Client: The target is a DUF551 domain-containing protein from Phyllobacteriaceae: MEPGVLPGVPSVHGGDEMAARQPIETAPKDGSKVTVYWKDSNGVINESIAQYRDAGWWTYIDSDTQKRVEPTSWRPTSEDSDDE
The starting nanobody, numbered sequentially along its chain, is: DVQLVESGGGLVQPGGSLRLSCAASGFALSRALTGWFRQAPGKEREFIGAISGSGGNRYYADSEQGRFTISRDNSKNTLYLQMNSLRPEDTAVYYCAKIRSSYGGYGGVEYVKYWGQGTLVTVSS

This is the structural model for those sequences.
């Protein structure tokens, strides 16, 4: 438990499970998919699944072409997903 | 033809949890930006959050403090709002909404194309 670390910042939505967010600098850069967050120009918090590649974070927001995003925080994604 | 029907509202004690449902018909949730708003007595209707048609992006009002989660089940064409750590000030009518993505915006009532009828949530001891 590190002082000044806010891994459980509750400004993101996670129910009653451990939905801790961490600063993006601590995220794995091995290409694994993680859930990332940023605040857009409308002041709204965005949440998306992204992966690190080519020195940046990339997500498939609404096409089969990846888009670069600039997240500020992340959390592990529940990947044993049932696909639905 | 488009219809949004909310359910799951009711009386709950402070600190409790409640999950709201919104059954959509006349369009597929997988092709639309949809979300939740609420209106407390004497207040304006306010944005809670939304989910993109692809499901690839979720949007939350900064003021929600992480207590609410939006999800959906495309096979049932149903949108959900999970509310935790409820407080008396969460007492409101909660509305499901289909949002006009063509305006490039969200987070305001002016972006909503279709509303549901609303479901009342009362948080009280």
């Amino acid at each position: 438990m590190e002082p000044g670390v806010l891994p459980g910042v509750p400004s993101v939505h996670g129910g009653d499970e451990m939905a801790a967010r961490q600063p993006i600098e601590t995220a794995p850069k091995d290409g694994s998919k993680v859930t990332v967050y940023w605040k857009d120009s409308n002041g709204v918090i965005n949440e998306s699944i992204a992966q690190y590649r080519d020195a940046g974070w990339w997500t498939y927001i609404d096409s089969d072409t990846q888009k670069r995003v600039e997240p500020t925080s992340w959390r592990p994604t529940s990947e044993d997903s049932d696909d639905e | 033809d488009v219809q949004l029907v909310e359910s799951g509202g009711g009386l709950v004690q402070p600190g409790g949890s409640l999950r709201l449902s919104c059954a959509a018909s006349g369009f597929a949730l997988s092709r639309a930006l949809t979300g939740w708003f609420r209106q407390a007595p004497g207040k304006e209707r306010e944005f809670i959050g939304a989910i993109s048609g692809s499901g690839g992006n979720r949007y939350y009002a900064d003021s929600e403090q992480g207590r609410f989660t939006i999800s959906r089940d495309n096979s049932k064409n149903t949108l959900y709002l999970q509310m935790n750590s409820l407080r008396p000030e969460d007492t409101a009518v909660y509305y499901c909404a289909k949002i006009r993505s063509s305006y490039g915006g969200y987070g305001g009532v002016e972006y909503v194309k279709y509303w549901g009828q609303g479901t009342l949530v009362t948080v009280s001891s």

Consultant: Every structure and binding outcome here comes from computation rather than experiment.

Client: What does Arg58Asn do in the binder's CDR2?

Consultant: The modelled interaction gets weaker. Arg58 lies against target Glu47, and their backbones share a hydrogen bond. The shorter, neutral asparagine may suit that acidic neighbour less well, but the variant has no reliable pose to confirm this. The starting sequence remains the working design.

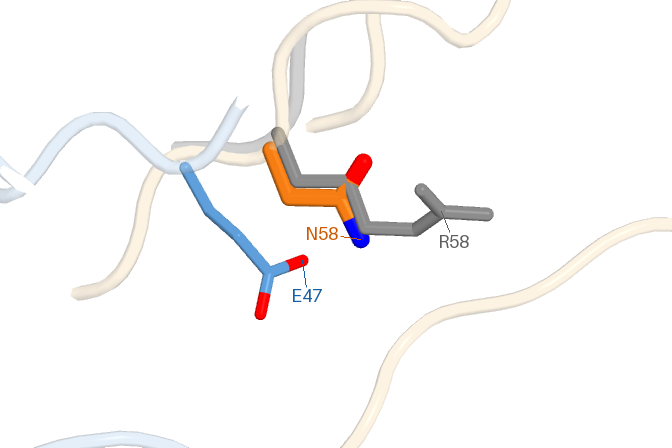
Arg58Asn is overlaid on the earlier pose beside target Glu47, with the old side chain gray, the new one orange and the target blue. The close-ups each come from a single predicted structure, whose polar contacts are dashed; the text counts only contacts that most of the models share.

Client: And Asn57Gln + Tyr59Arg, on either side of it?

Consultant: This step also weakens the modelled interaction. Binder Asn57 hydrogen-bonds to target Asn46 and Ser48, while binder Tyr59 rests against target Val44 and Asn46. The variant cannot be placed with confidence, and neither edit can be blamed alone.

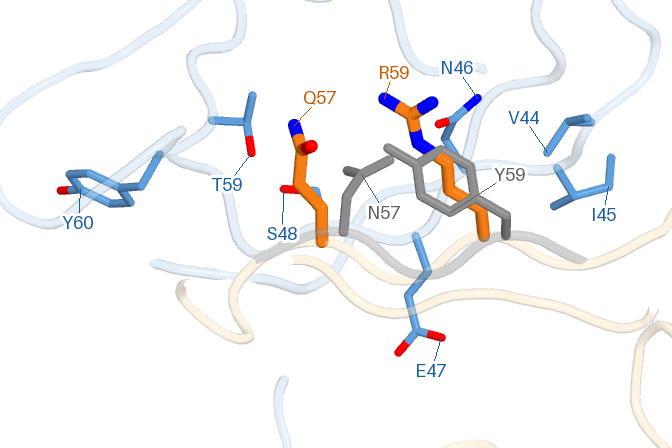
Asn57Gln + Tyr59Arg is shown with target Val44, Asn46 and Ser48.

Client: What about Gly56Leu, in the same loop?

Consultant: The modelled interaction gets much stronger, and this becomes the working design. Glycine offers only a backbone hydrogen bond to target Ser48. Leucine pairs its backbone with that of target Ile49 and nestles against that strand residue, probably covering hydrophobic surface that glycine cannot. As the pose shifts, binder Ser52 meets target Ile61 and binder Ser54 gains bonds to the target backbone at Tyr60 and Ile61, though binder Arg58 loses its packing against Glu47.

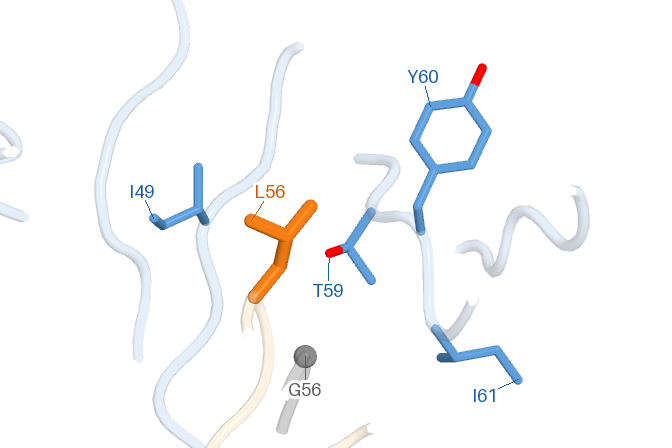
Gly56Leu is shown with target Ile49, Tyr60 and Ile61.

Client: How does Ser52Phe + Leu56His fare, both in CDR2?

Consultant: It leaves the modelled interaction much weaker. Histidine keeps leucine's contacts with target Ile49, but phenylalanine only grazes target Ile61, where serine sat snugly. Binder Ser54 loses contacts too, although binder Asn57 gains a hydrogen bond and Arg58 a salt bridge. The bulky phenylalanine may displace the loop, but its effect is not isolated.

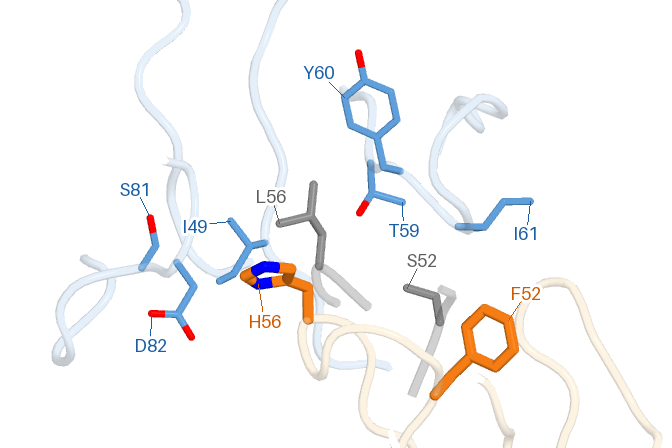
Ser52Phe + Leu56His appears beside target Ile49 and Ile61.

Client: And Ser54Asn + Leu56Tyr?

Consultant: The modelled interaction strengthens, so both edits enter the working design. Tyr56 keeps the contacts with target Ile49, leans on target Tyr60 and hydrogen-bonds to target Lys33, a setting that plausibly suits a ring with a polar tip. Asn54 retains the bond to the backbone of target Tyr60 but gives up serine's other contacts. In the shifted pose, binder Arg58 gains a salt bridge with target Glu47, and binder Ser52 leaves target Ile61. The credit belongs to the pair.

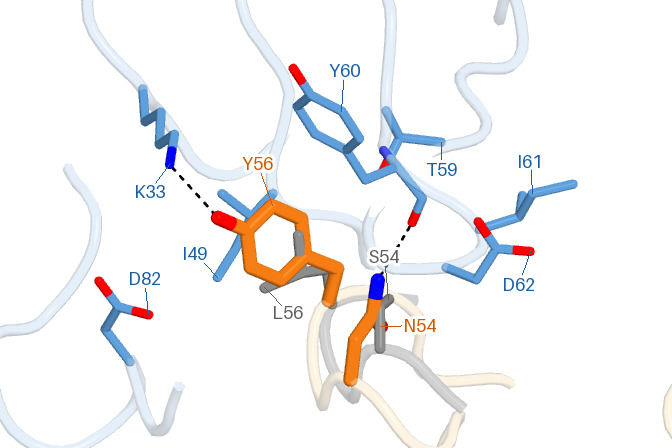
Ser54Asn + Leu56Tyr is shown among target Lys33, Ile49, Tyr60 and Ile61.

Client: What happens with Asn57Tyr + Arg58Thr?

Consultant: The modelled interaction becomes far weaker, with no dependable pose. In the working design, Asn57 hydrogen-bonds to target Ser48, Thr59 and the Tyr60 backbone, while Arg58 pairs with the charge of target Glu47. A large ring and a short neutral side chain probably cannot reproduce that network.

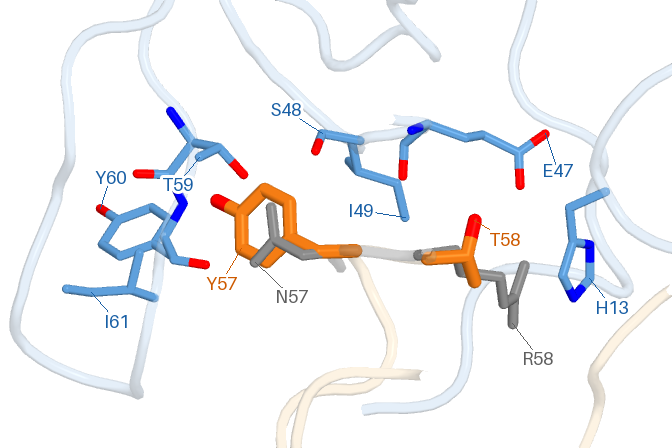
Asn57Tyr + Arg58Thr is overlaid on the earlier pose near target Glu47, Ser48 and Thr59.

Client: What about Tyr56Thr?

Consultant: Again the modelled interaction is much weaker. Threonine probably lacks the reach to span target Lys33, Ile49 and Tyr60 as tyrosine does, though its own placement is uncertain.

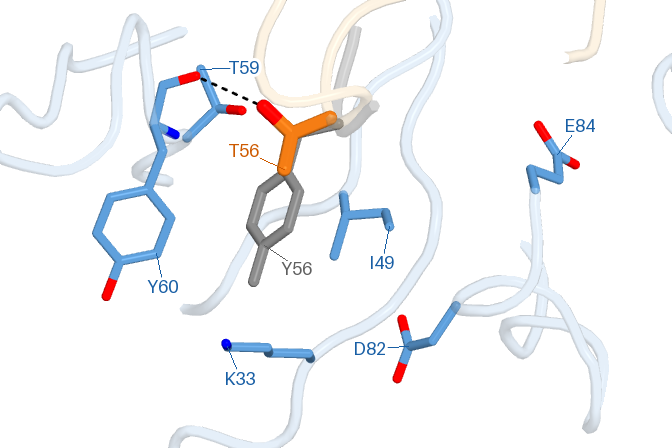
Tyr56Thr is shown with target Lys33, Ile49 and Tyr60.

Client: And Asn57Leu alone?

Consultant: That weakens the modelled interaction. Leucine finds target Trp38, but its side chain cannot make asparagine's hydrogen bonds. The pose moves, and despite new contacts elsewhere, binder Tyr56 loses its bonds to target Lys33 and Ile49. This suggests that Asn57 helps align the loop.

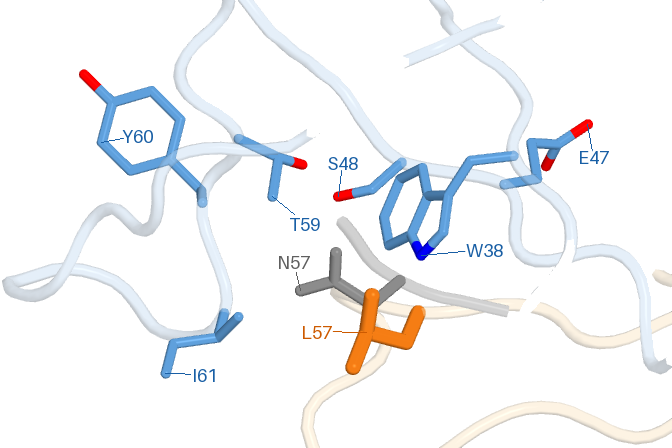
Asn57Leu appears with target Trp38, Ser48 and Thr59.

Client: What does Tyr56Ala give?

Consultant: A weaker modelled interaction. Alanine preserves the backbone pairing with target Ile49 but loses the ring's packing and the bond to target Lys33, so the side chain itself seems to matter.

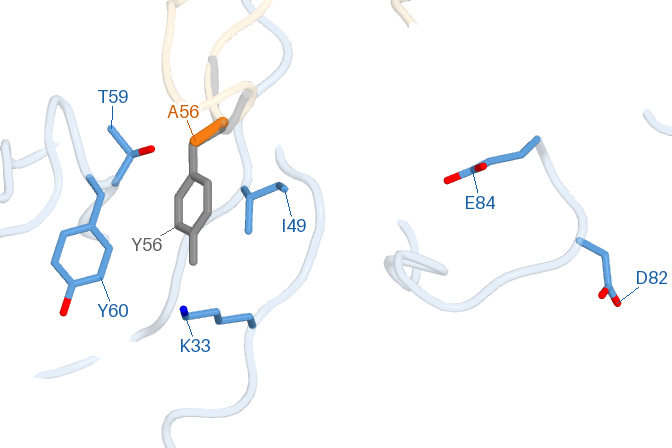
Tyr56Ala is drawn beside target Lys33, Ile49 and Tyr60.

Client: Over in CDR3, what about Gly107Phe?

Consultant: The modelled interaction gets stronger, and Phe107 joins the working design. Glycine has no steady target contact, whereas phenylalanine settles against target Val44 as the pose adjusts. The ring probably extends the hydrophobic cover that binder Phe47 and Tyr59 give this valine.

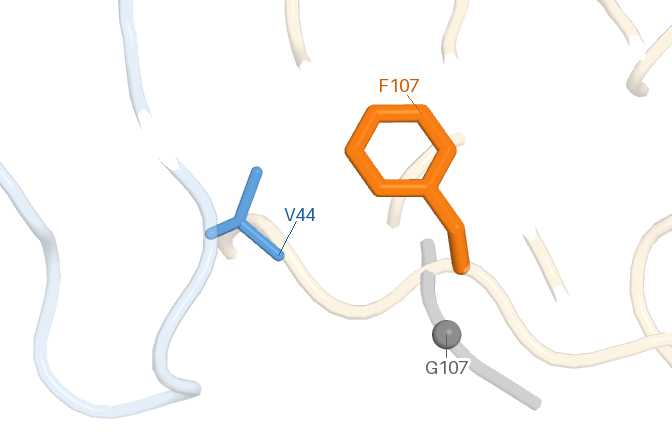
Gly107Phe is shown with target Val44.

Client: How about Asn54Arg + Tyr106Thr, spanning CDR2 and CDR3?

Consultant: Together they weaken the modelled interaction. Arginine trades the bond to the backbone of target Tyr60 for one to that of Ser63, and lies along target Tyr60 and Asp62. Binder position 106 only brushes target Asn42 either way. The pose shifts, but these contacts do not clearly explain the loss.

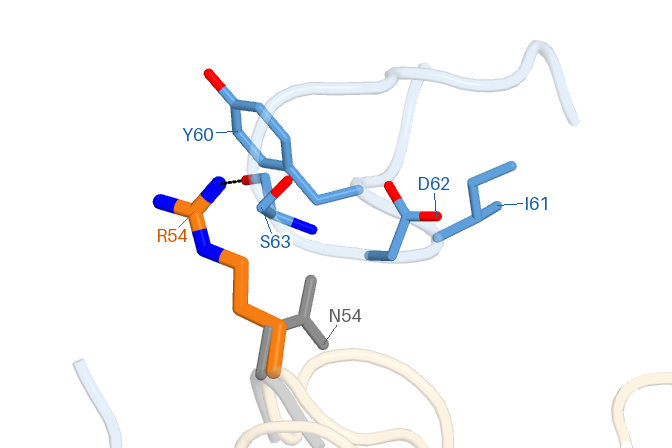
Asn54Arg is shown with target Tyr60, Asp62 and Ser63.

Client: And Leu29Ile + Arg58Lys?

Consultant: The modelled interaction is about the same, so the working design stands. Binder position 29, in CDR1, makes no steady contact with either side chain. Lysine keeps the backbone bond and packing with target Glu47, without the salt bridge.

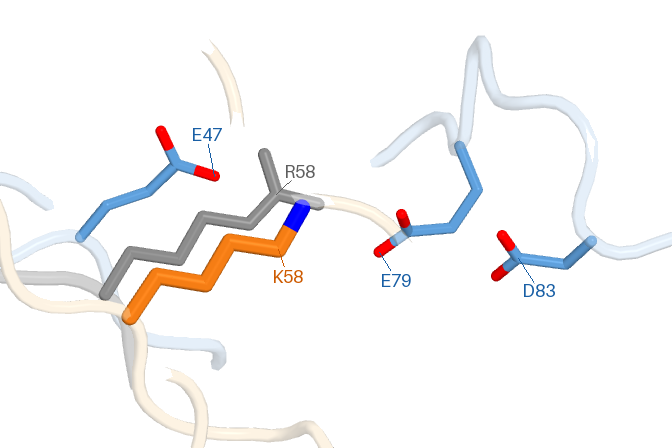
Arg58Lys appears with target Glu47, Glu79 and Asp83.

Client: What does Arg58Lys do by itself?

Consultant: It leaves the modelled interaction essentially unchanged, and Arg58 stays. Although the pose shifts, lysine again holds target Glu47 without the salt bridge, which therefore looks dispensable when a long, positive side chain remains.

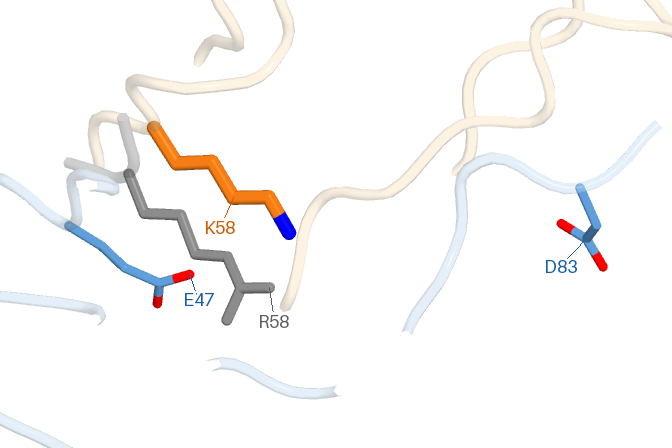
Arg58Lys is drawn near target Glu47 and Asp83.

Client: What about Tyr111Met in CDR3?

Consultant: The modelled interaction holds level, and the edit is not kept. Neither side chain touches the target consistently, which probably explains the indifference.

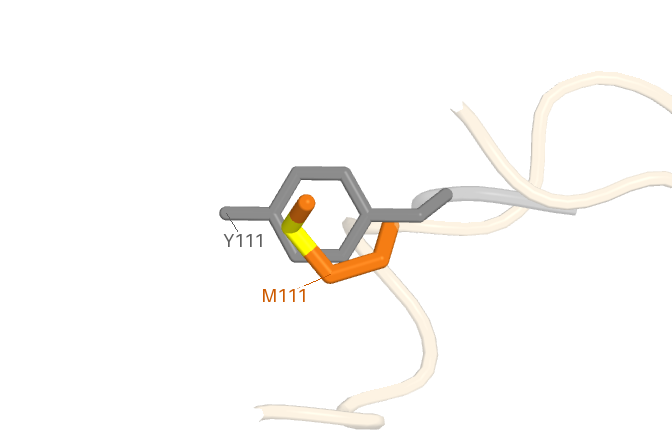
Tyr111Met is shown with no target residue close enough to draw.

Client: And Tyr56Asn + Tyr59Ser?

Consultant: This step makes the modelled interaction much weaker. In a shifted pose, Asn56 keeps the Ile49 contacts and adds hydrogen bonds, including to target Ser48 and Thr59, but loses target Lys33 and the packing against target Tyr60. Ser59 bonds to target Asn46 instead of covering it and Val44. The added polar contacts apparently cannot replace the two rings, though each edit's share is unknown.

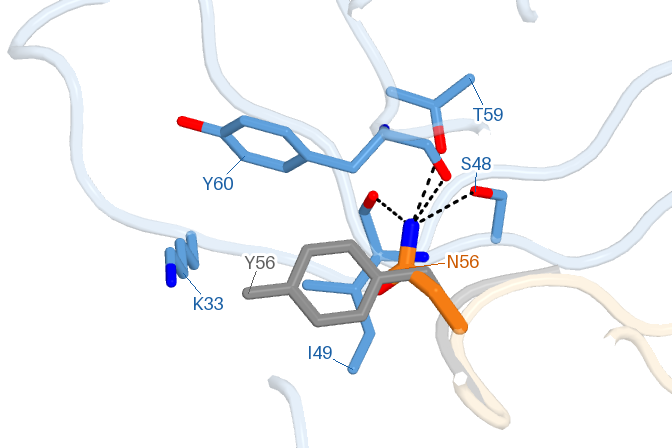
Tyr56Asn is shown among target Lys33, Ser48, Ile49, Thr59 and Tyr60.

Client: How does Arg58Ile + Tyr106His compare?

Consultant: The modelled interaction comes out weaker. Isoleucine retains the backbone bond and packing with target Glu47 but loses the salt bridge, while histidine, like tyrosine, hardly reaches target Asn42. Since lysine is tolerated at 58, losing the positive charge is a plausible cause, but His106 may contribute.

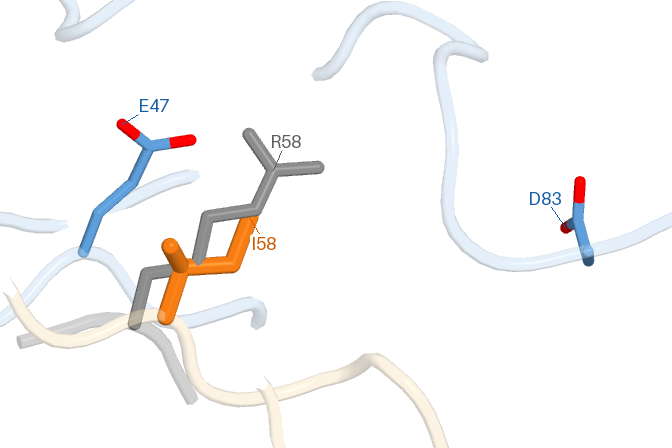
Arg58Ile appears beside target Glu47 and Asp83.

Client: And Tyr56Ser?

Consultant: The modelled interaction weakens sharply. Of tyrosine's contacts, only the backbone pairing with target Ile49 survives, again pointing to the value of the ring. The contacts do not explain why serine costs more than alanine.

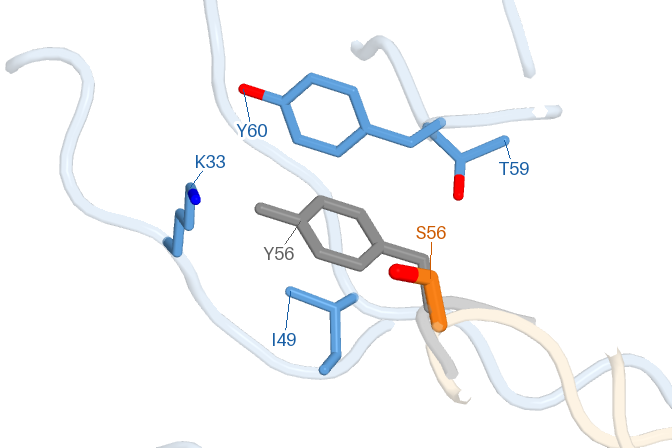
Tyr56Ser is shown with target Lys33, Ile49 and Tyr60.

Client: Which design ranks highest overall?

Consultant: The one carrying Ser54Asn + Gly56Tyr + Gly107Phe, with a confidently predicted interface and a much stronger modelled interaction than the start: DVQLVESGGGLVQPGGSLRLSCAASGFALSRALTGWFRQAPGKEREFIGAISGNGYNRYYADSEQGRFTISRDNSKNTLYLQMNSLRPEDTAVYYCAKIRSSYGGYFGVEYVKYWGQGTLVTVSS

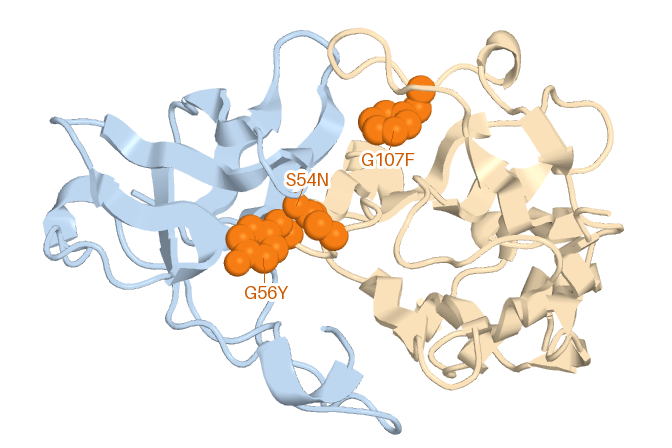
The whole final complex has the target in pale blue, the binder in pale orange and the side chains that differ from the start as orange spheres.

Client: So what does this target want from a binder?

Consultant: The predictions favor backbone pairing of binder positions 56, 58 and 60 with target strand residues Ile49, Glu47 and Ile45. Around that, they favor a large side chain at 56 to cover Ile49, best as tyrosine alongside Asn54. They also prefer asparagine at 57 for its hydrogen bonds, and arginine or lysine at 58 beside Glu47. Aromatic rings at binder 47, 59 and 107 surround target Val44, and framework Asp62 forms a salt bridge with target Lys39, though binder positions 47, 60 and 62 are never varied.

The predictions argue against small side chains at 56, leucine at 57 and asparagine at 58. Less certainly, because the edits come in pairs, they disfavor bulk at 52, other neutral residues at 58 and losing the ring at 59. Extra hydrogen bonds are not expected to make up for lost packing against this target's strands.